Client: Which surface does this minibinder cover on its target, a DUF3558 domain-containing protein from Lysobacter?

Target sequence: MRLIGMSLAAVLLCACSPASDAPTPVAAANAPDASSSDSVDIEPTVDAPPPVHEPGTPATARSEYSSLAVADCKLTERLEETGDTTHRCPGVANYVLDMHDSDARMSLDVIADGAQPQSLEFWSVASGAFSNLGPRVEWRYPAEAKQPNALIVRYDAFEQPEQPERPTSYLLVVKLAASDSCLVAKLPPGPGQNESARVAADKAQTSACLTPR

Starting binder: NRELEIYKSEAYRKAVEEIFRENGLSPFGFGEDRPAPGVRVLELTETEDETEIVLQFRVGNRIKSARLRVPKQ

A model of the two together, with the target as the first chain:
């Protein structure tokens, strides 16, 4: 016997919004057609040609995103005795990331094409507690740049002794450098956290590295 | 010194194994000079009859805690 009964999920419409009732009188406007037989004469202006077209160059700072979800990464190392893992995750431009899980403490290495891995050591610079990473990395590009110069990642630190199952959800800001990329900011949770992280990222190249805690 | 004796104790080992079993985890690698890998001690309080320990550990993407009471020798 087949029970054919999909419960129709009632869509609850939140009664919201004041009535957007603005009567706008529309005067019937007669725009006379400019129906001249126009041989539109394109008068050459003696001015220079139109400004140079610059496609693909962003005029303002921008972001691209990459995934840290395990399904989007490749397991490259597992230590049998401890269960520690390393996953190689995609980045943007010429970057990839190694995501480390060492004794439930998460960190990243930044790897530029042709360069040595650069360990960020979140466990010593950000928090010594157990941690999780957010599912994605935000890569910041300065105005008109084709390469990112900073990244932002969510870092959940389980560092509250009275609430050991509740994370402090930081945003970590990393400056990207040829050989010595480092953390430059650790933004606490709260209103405007994302905006503060982007401001810090856009200043990262002139910021000092955080030191171990 | 007293923490090391706790980590070596059979009572501690059995308590950790039970917590792991209840959460579908296999215990691996016990160190005599630290808690088991993937386990963090948050509190350790000694009384006359027992040691009370609060543990923190990961299950999948969740961090959990447990309270243990380990009898003293």
């Amino acid at each position: 016997m087949r029970l054919i009964g999909m419960s129709l999920a009632a869509v609850l419409l939140c009664a919201c919004s004041p009535a957007s009732d603005a009567p706008t009188p529309v005067a019937a406007a007669n725009a006379p057609d400019a129906s001249s037989s126009d041989s539109v004469d394109i008068e050459p202006t003696v001015d220079a040609p139109p400004p140079v077209h610059e496609p693909g160059t962003p005029a303002t700072a921008r972001s691209e995103y990459s995934s840290l979800a395990v399904a989007d990464c490749k397991l490259t190392e597992r230590l049998e005795e401890t269960g520690d893992t390393t996953h190689r995750c995609p980045g943007v431009a010429n970057y990839v990331l190694d995501m480390h899980d060492s004794d439930a403490r998460m960190s990243l290495d930044v790897i530029a094409d042709g360069a040595q891995p650069q360990s960020l050591e979140f466990w010593s610079v950000a928090s010594g507690a157990f941690s999780n990473l957010g599912p994605r990395v935000e890569w910041r590009y300065p105005a008109e740049a084709k390469q990112p110069n900073a990244l932002i990642v969510r870092y959940d630190a389980f560092e509250q002794p009275e609430q050991p199952e509740r994370p402090t959800s930081y945003l970590l800001v990393v400056k990207l450098a040829a050989s010595d990329s480092c953390l430059v900011a650790k933004l606490p949770p709260g209103p405007g956290q994302n905006e503060s992280a982007r401001v810090a990222a856009d200043k990262a190249q002139t910021s000092a590295c955080l030191t171990p805690r | 010194n007293r923490e090391l004796e706790i980590y070596k104790s059979e009572a501690y080992r059995k308590a950790v194994e039970e917590i792991f079993r209840e959460n579908g985890l296999s215990p691996f690698g016990f160190g005599e000079d630290r808690p088991a890998p993937g386990v963090r001690v948050l509190e350790l309080t000694e009384t006359e009859d027992e040691t009370e320990i609060v543990l923190q550990f990961r299950v999948g993407n969740r961090i959990k805690s447990a309270r243990l009471r380990v009898p003293k020798q």

Consultant: It covers a patch of loops and neighboring strands. Binder R40 and Q56 rest on target F130, binder I63 on F130 and F158, and binder L42 and S65 on P164. Binder R58 forms a salt bridge with target D101. Every structure and binding outcome here is computed, not measured.

Client: What happens to the first candidate, G38K with I63Y?

Consultant: It ranks far lower, with no reliable placement on the target. G38's backbone originally hydrogen-bonds to target D103, while I63 lies against the two phenylalanines. Tyrosine may be too bulky there, but either mutation could be responsible.

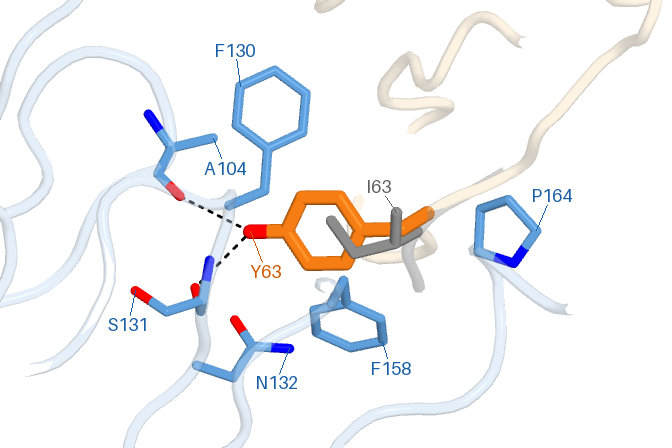
I63Y near target F130, F158 and P164, with the old side chain gray, the new one orange and target residues blue. Here and below, any dashes link polar atoms that lie close in one sampled model; the discussion ignores those that don't recur across predictions.

Client: And R40Q with S65A?

Consultant: Computed binding goes up, and this becomes the working design. R40 puts a positive charge beside target R105; glutamine instead hydrogen-bonds to R105 and to F130's backbone. A65 gives up serine's side-chain bond to target E165, but keeps the backbone bond and nestles against P164 and E165. Relieved repulsion plausibly helps, though neither mutation is tested alone.

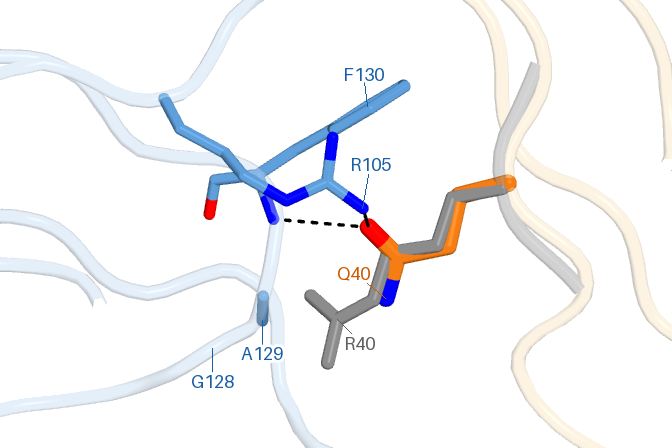
R40Q beside target R105 and F130, with the old binder overlaid on the new pose.

Client: What about V54H with I63L?

Consultant: The pair is predicted to bind far worse, and no dependable complex emerges. V54 touches target P164 and I63 touches F130 and F158. A polar ring or a differently branched side chain could spoil that nonpolar fit.

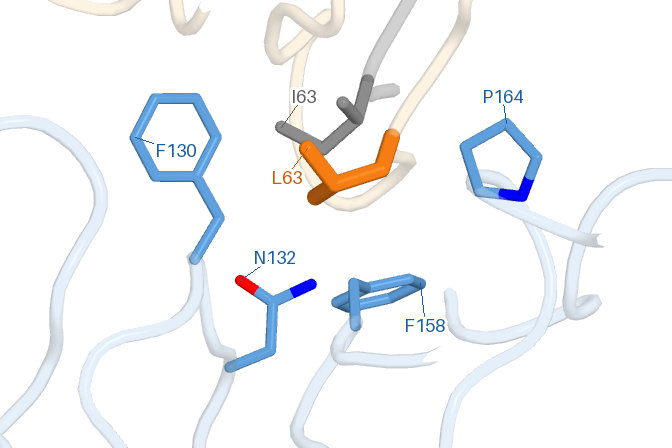
I63L near target F130, F158 and P164.

Client: Does reversing a charge with R62E matter?

Consultant: Computed binding stays about level, so the working design stands. Neither arginine nor glutamate makes lasting contact with the target, which may explain the tolerance.

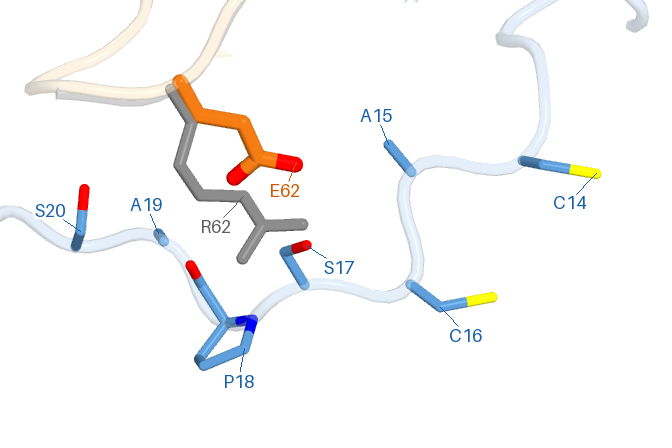
R62E with target residues C14 through S20.

Client: How does R62F with R67L fare?

Consultant: It ranks lower. Position 62 remains out of contact, while leucine loses R67's glancing touch on target P161 and E162. Losing a positive charge near that glutamate might contribute.

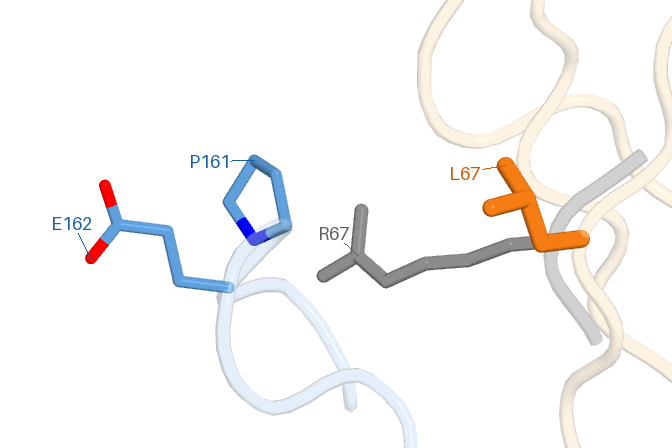
R67L near target P161 and E162.

Client: What do G38M and Q40D do?

Consultant: Together they rank about the same and are not kept. D40 forms a salt bridge with target R105 but loses the bond to F130's backbone. M38 only grazes target T82, D103 and F130, without glycine's backbone bond to D103. Gains and losses may cancel.

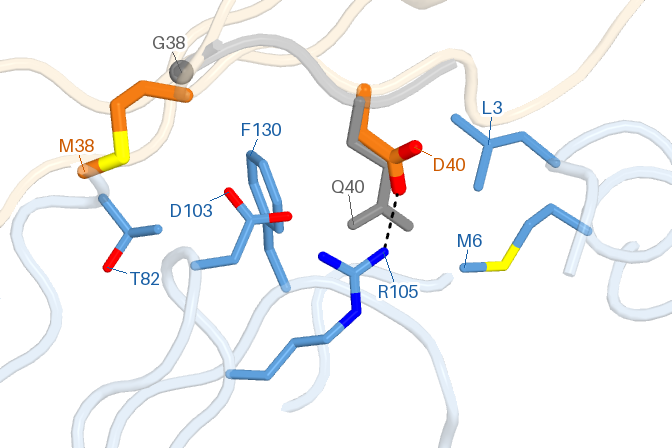
Q40D and G38M near target D103, R105 and F130, with the old binder overlaid on the new pose.

Client: And P37L with R69Y?

Consultant: Computed binding hardly moves, so both are set aside. P37 skims target D103, whereas leucine settles against T82, as does binder F28. Position 69 stays clear of the target. Extra contact at this edge seems to add little.

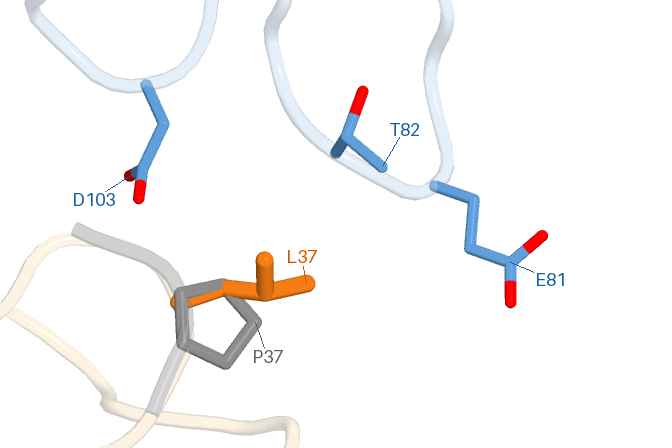
P37L near target E81, T82 and D103, with the old binder overlaid on the new pose.

Client: What comes of A15V with L68E?

Consultant: This candidate is predicted to bind about as well, and the working design is unchanged. Neither the helix position, 15, nor the strand position, 68, steadily engages the target before or after. Binder F28 and P37 reach target T82 as the binder resettles, again without evident benefit.

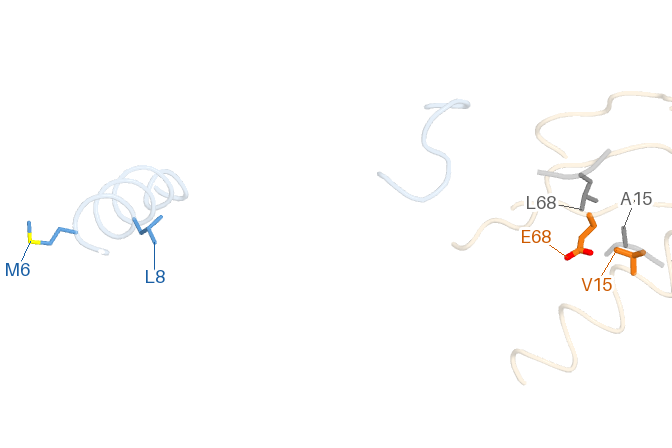
A15V and L68E with target M6 and L8.

Client: What about R67F alone?

Consultant: Computed binding goes down. Phenylalanine, like leucine earlier, loses the light contact with target P161 and E162. This isolates position 67 and suggests that arginine offers something a hydrophobic group cannot, perhaps attraction to the acidic loop.

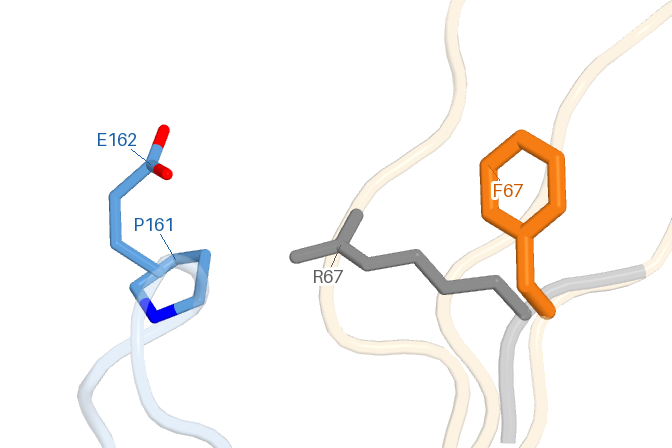
R67F near target P161 and E162.

Client: And I63E?

Consultant: It is predicted to destabilize the complex severely, leaving no trustworthy binding arrangement. Isoleucine covers target F130 and F158, and burying a carboxylate against those rings would probably be costly.

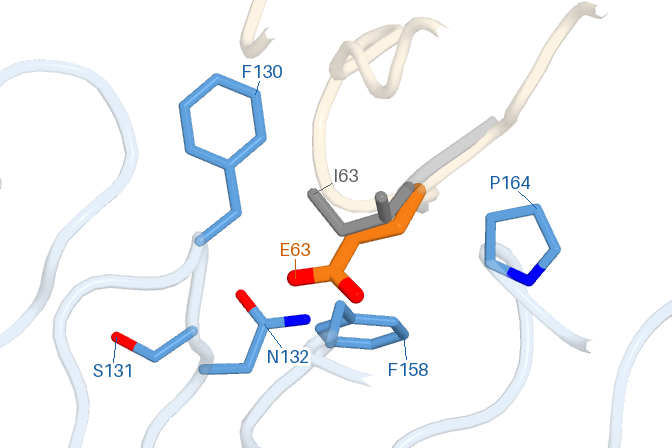
I63E near target F130 and F158, with the variant overlaid on the earlier design's pose.

Client: How do A65F and L68M turn out?

Consultant: They rank far lower, and the binder's position becomes uncertain. A65 sits against target P164 and E165, where a ring may not fit. L68 has no stable target contact, making position 65 the likelier cause.

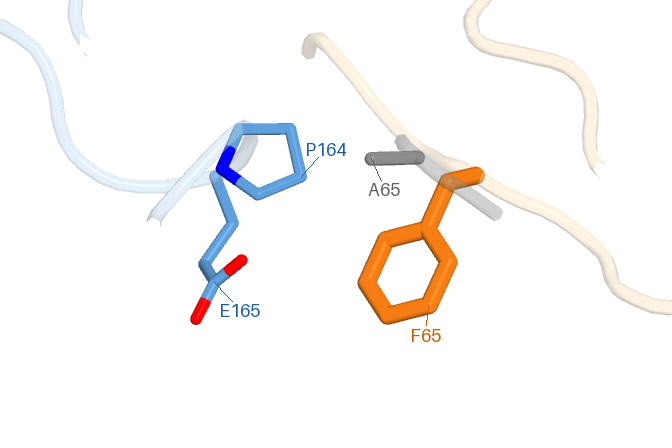
A65F beside target P164 and E165.

Client: What about R58W with A65I?

Consultant: Computed binding falls sharply, with no convincing docked structure. Tryptophan cannot reproduce R58's salt bridge to target D101, and isoleucine may crowd P164 and E165 where alanine fits. Either could suffice.

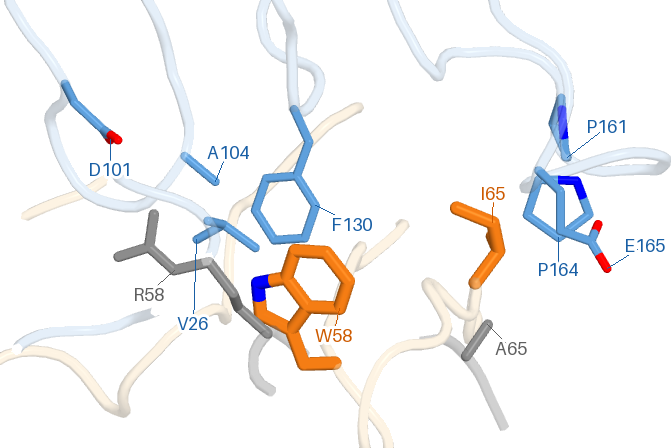
R58W and A65I near target D101, A104, P164 and E165.

Client: What does P27L do?

Consultant: It is predicted to stabilize the complex and joins R40Q and S65A in the working design. Neither residue at this loop position holds a target contact, so contacts do not explain the gain. The binder moves, possibly because removing proline frees the loop.

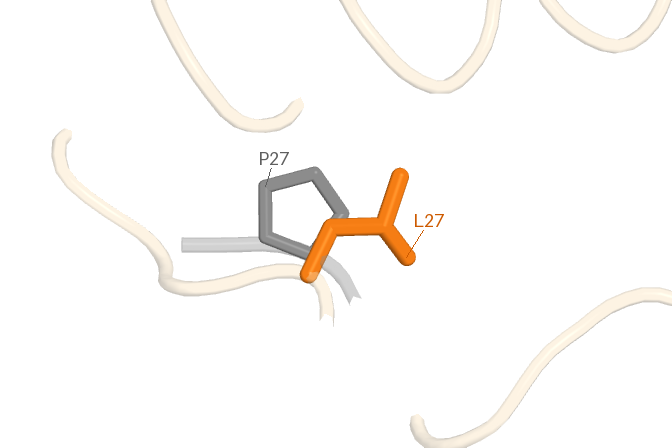
P27L, with no target residue close enough to be drawn.

Client: And V54A with A65N?

Consultant: That candidate is predicted to bind much worse and has no credible placement. Both original residues touch target P164. Shrinking valine may leave a gap, while asparagine adds size and polarity in a close fit.

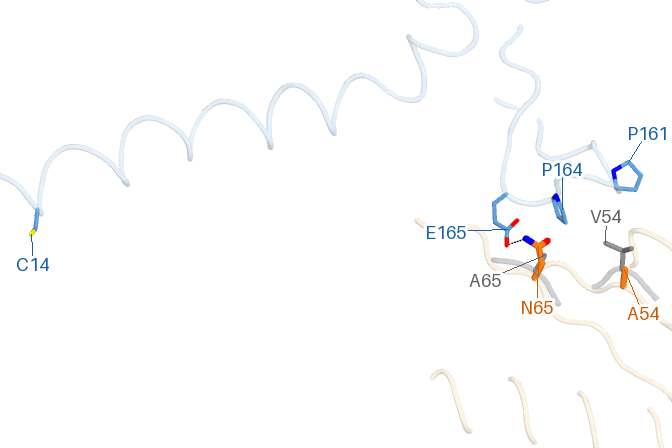
A65N and V54A near target P161, P164 and E165.

Client: What happens with Q56N and R62H?

Consultant: The candidate ranks higher, and both mutations enter the working design. The shorter N56 keeps contact with target F130 and the bond to P164's backbone, and now leans on P164, but releases F158's backbone. Binder Q40 lets go of R105, bonds to the backbones of F130 and F158, and touches A129. Position 62 still makes no contact, so this rearrangement is the likelier explanation, though it is not isolated.

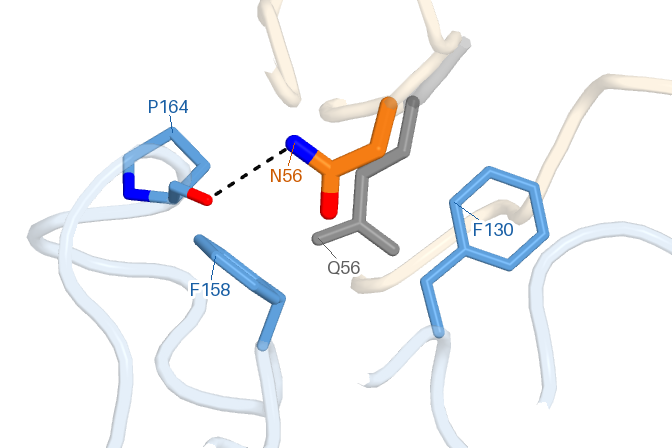
Q56N among target F130, F158 and P164.

Client: How about V39S with R58K?

Consultant: Computed binding drops steeply. Yet lysine retains the salt bridge to target D101 and the contact with A104, and serine brushes F130 just as valine does. The contacts leave this unexplained; arginine's broader charged group or valine's support of the binder loop could matter.

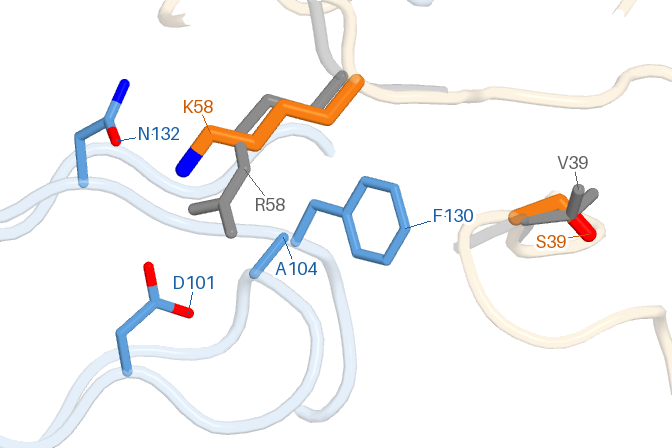
R58K and V39S near target D101, A104 and F130.

Client: And F28Y with E43S?

Consultant: The ranking is essentially unchanged, and neither is adopted. Tyrosine loses F28's faint contact with target E81, while serine rests on P161 as glutamate does. That contact apparently needs no negative charge.

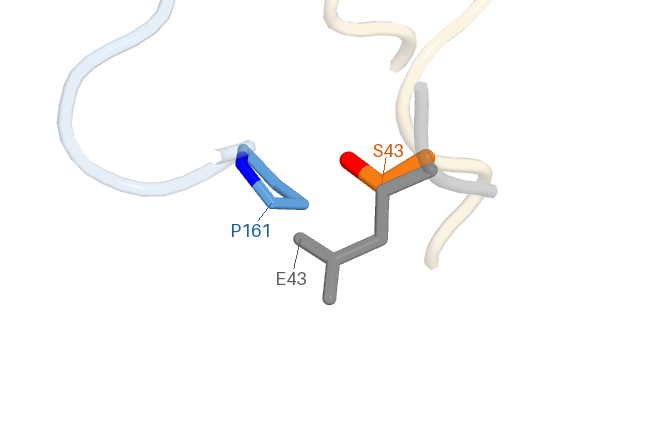
E43S beside target P161.

Client: What about Q40L with R67K?

Consultant: They are predicted to destabilize the complex greatly, and no well-defined binding mode remains. Leucine lacks the amide with which Q40 bonds to the backbones of target F130 and F158. Lysine keeps R67's charge but may not reproduce its light contacts with P161, E162 and P164. Their effects cannot be separated.

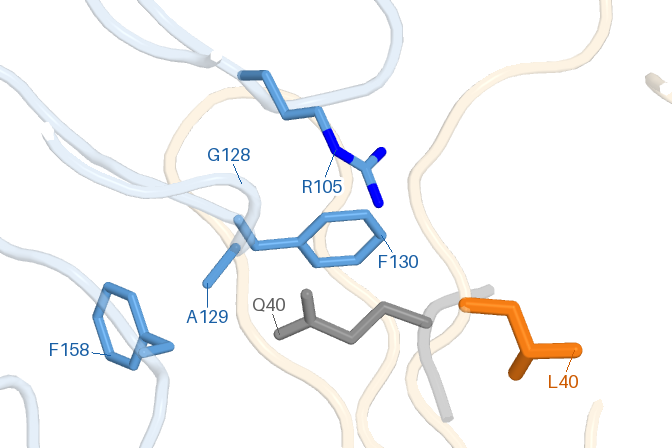
Q40L near target A129, F130 and F158, with the variant overlaid on the earlier design's pose.

Client: Which design comes out best overall?

Consultant: The one carrying P27L, R40Q, Q56N, R62H and S65A. It is predicted to bind far better than the start, with a confidently modelled interface.

Final binder: NRELEIYKSEAYRKAVEEIFRENGLSLFGFGEDRPAPGVQVLELTETEDETEIVLNFRVGNHIKAARLRVPKQ

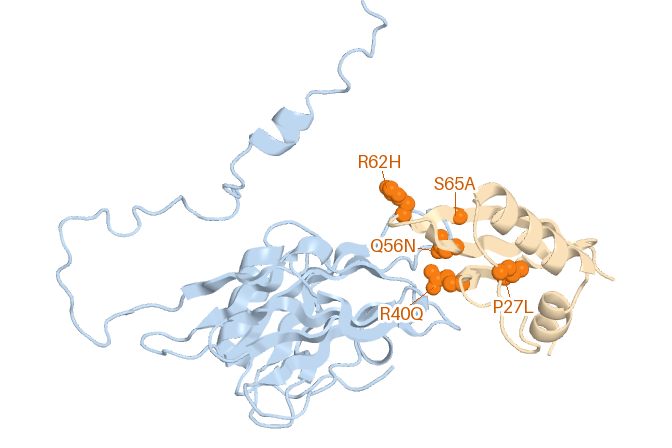
The whole final complex, with the target pale blue, the binder pale orange and side chains that differ from the start as orange spheres.

Client: So what does this target want from a binder?

Consultant: The predictions favor a close nonpolar fit on target F130, F158 and P164, supplied by binder I63, L42, V54 and a small A65. Around it, they favor amides at binder positions 40 and 56 that bond to the target's backbone, and arginine at 58 facing target D101. G38 adds a backbone bond to target D103. They also favor leucine at binder 27 and arginine at 67, although neither makes firm target contact.

The clearest things to avoid are a negative charge at binder 63 and a hydrophobic replacement at 67. Paired mutations also argue, less directly, against other replacements at 54, 58 and 63, anything bulky at 65, and leucine or a positive charge at 40. Extra contact with target T82 brings no predicted gain.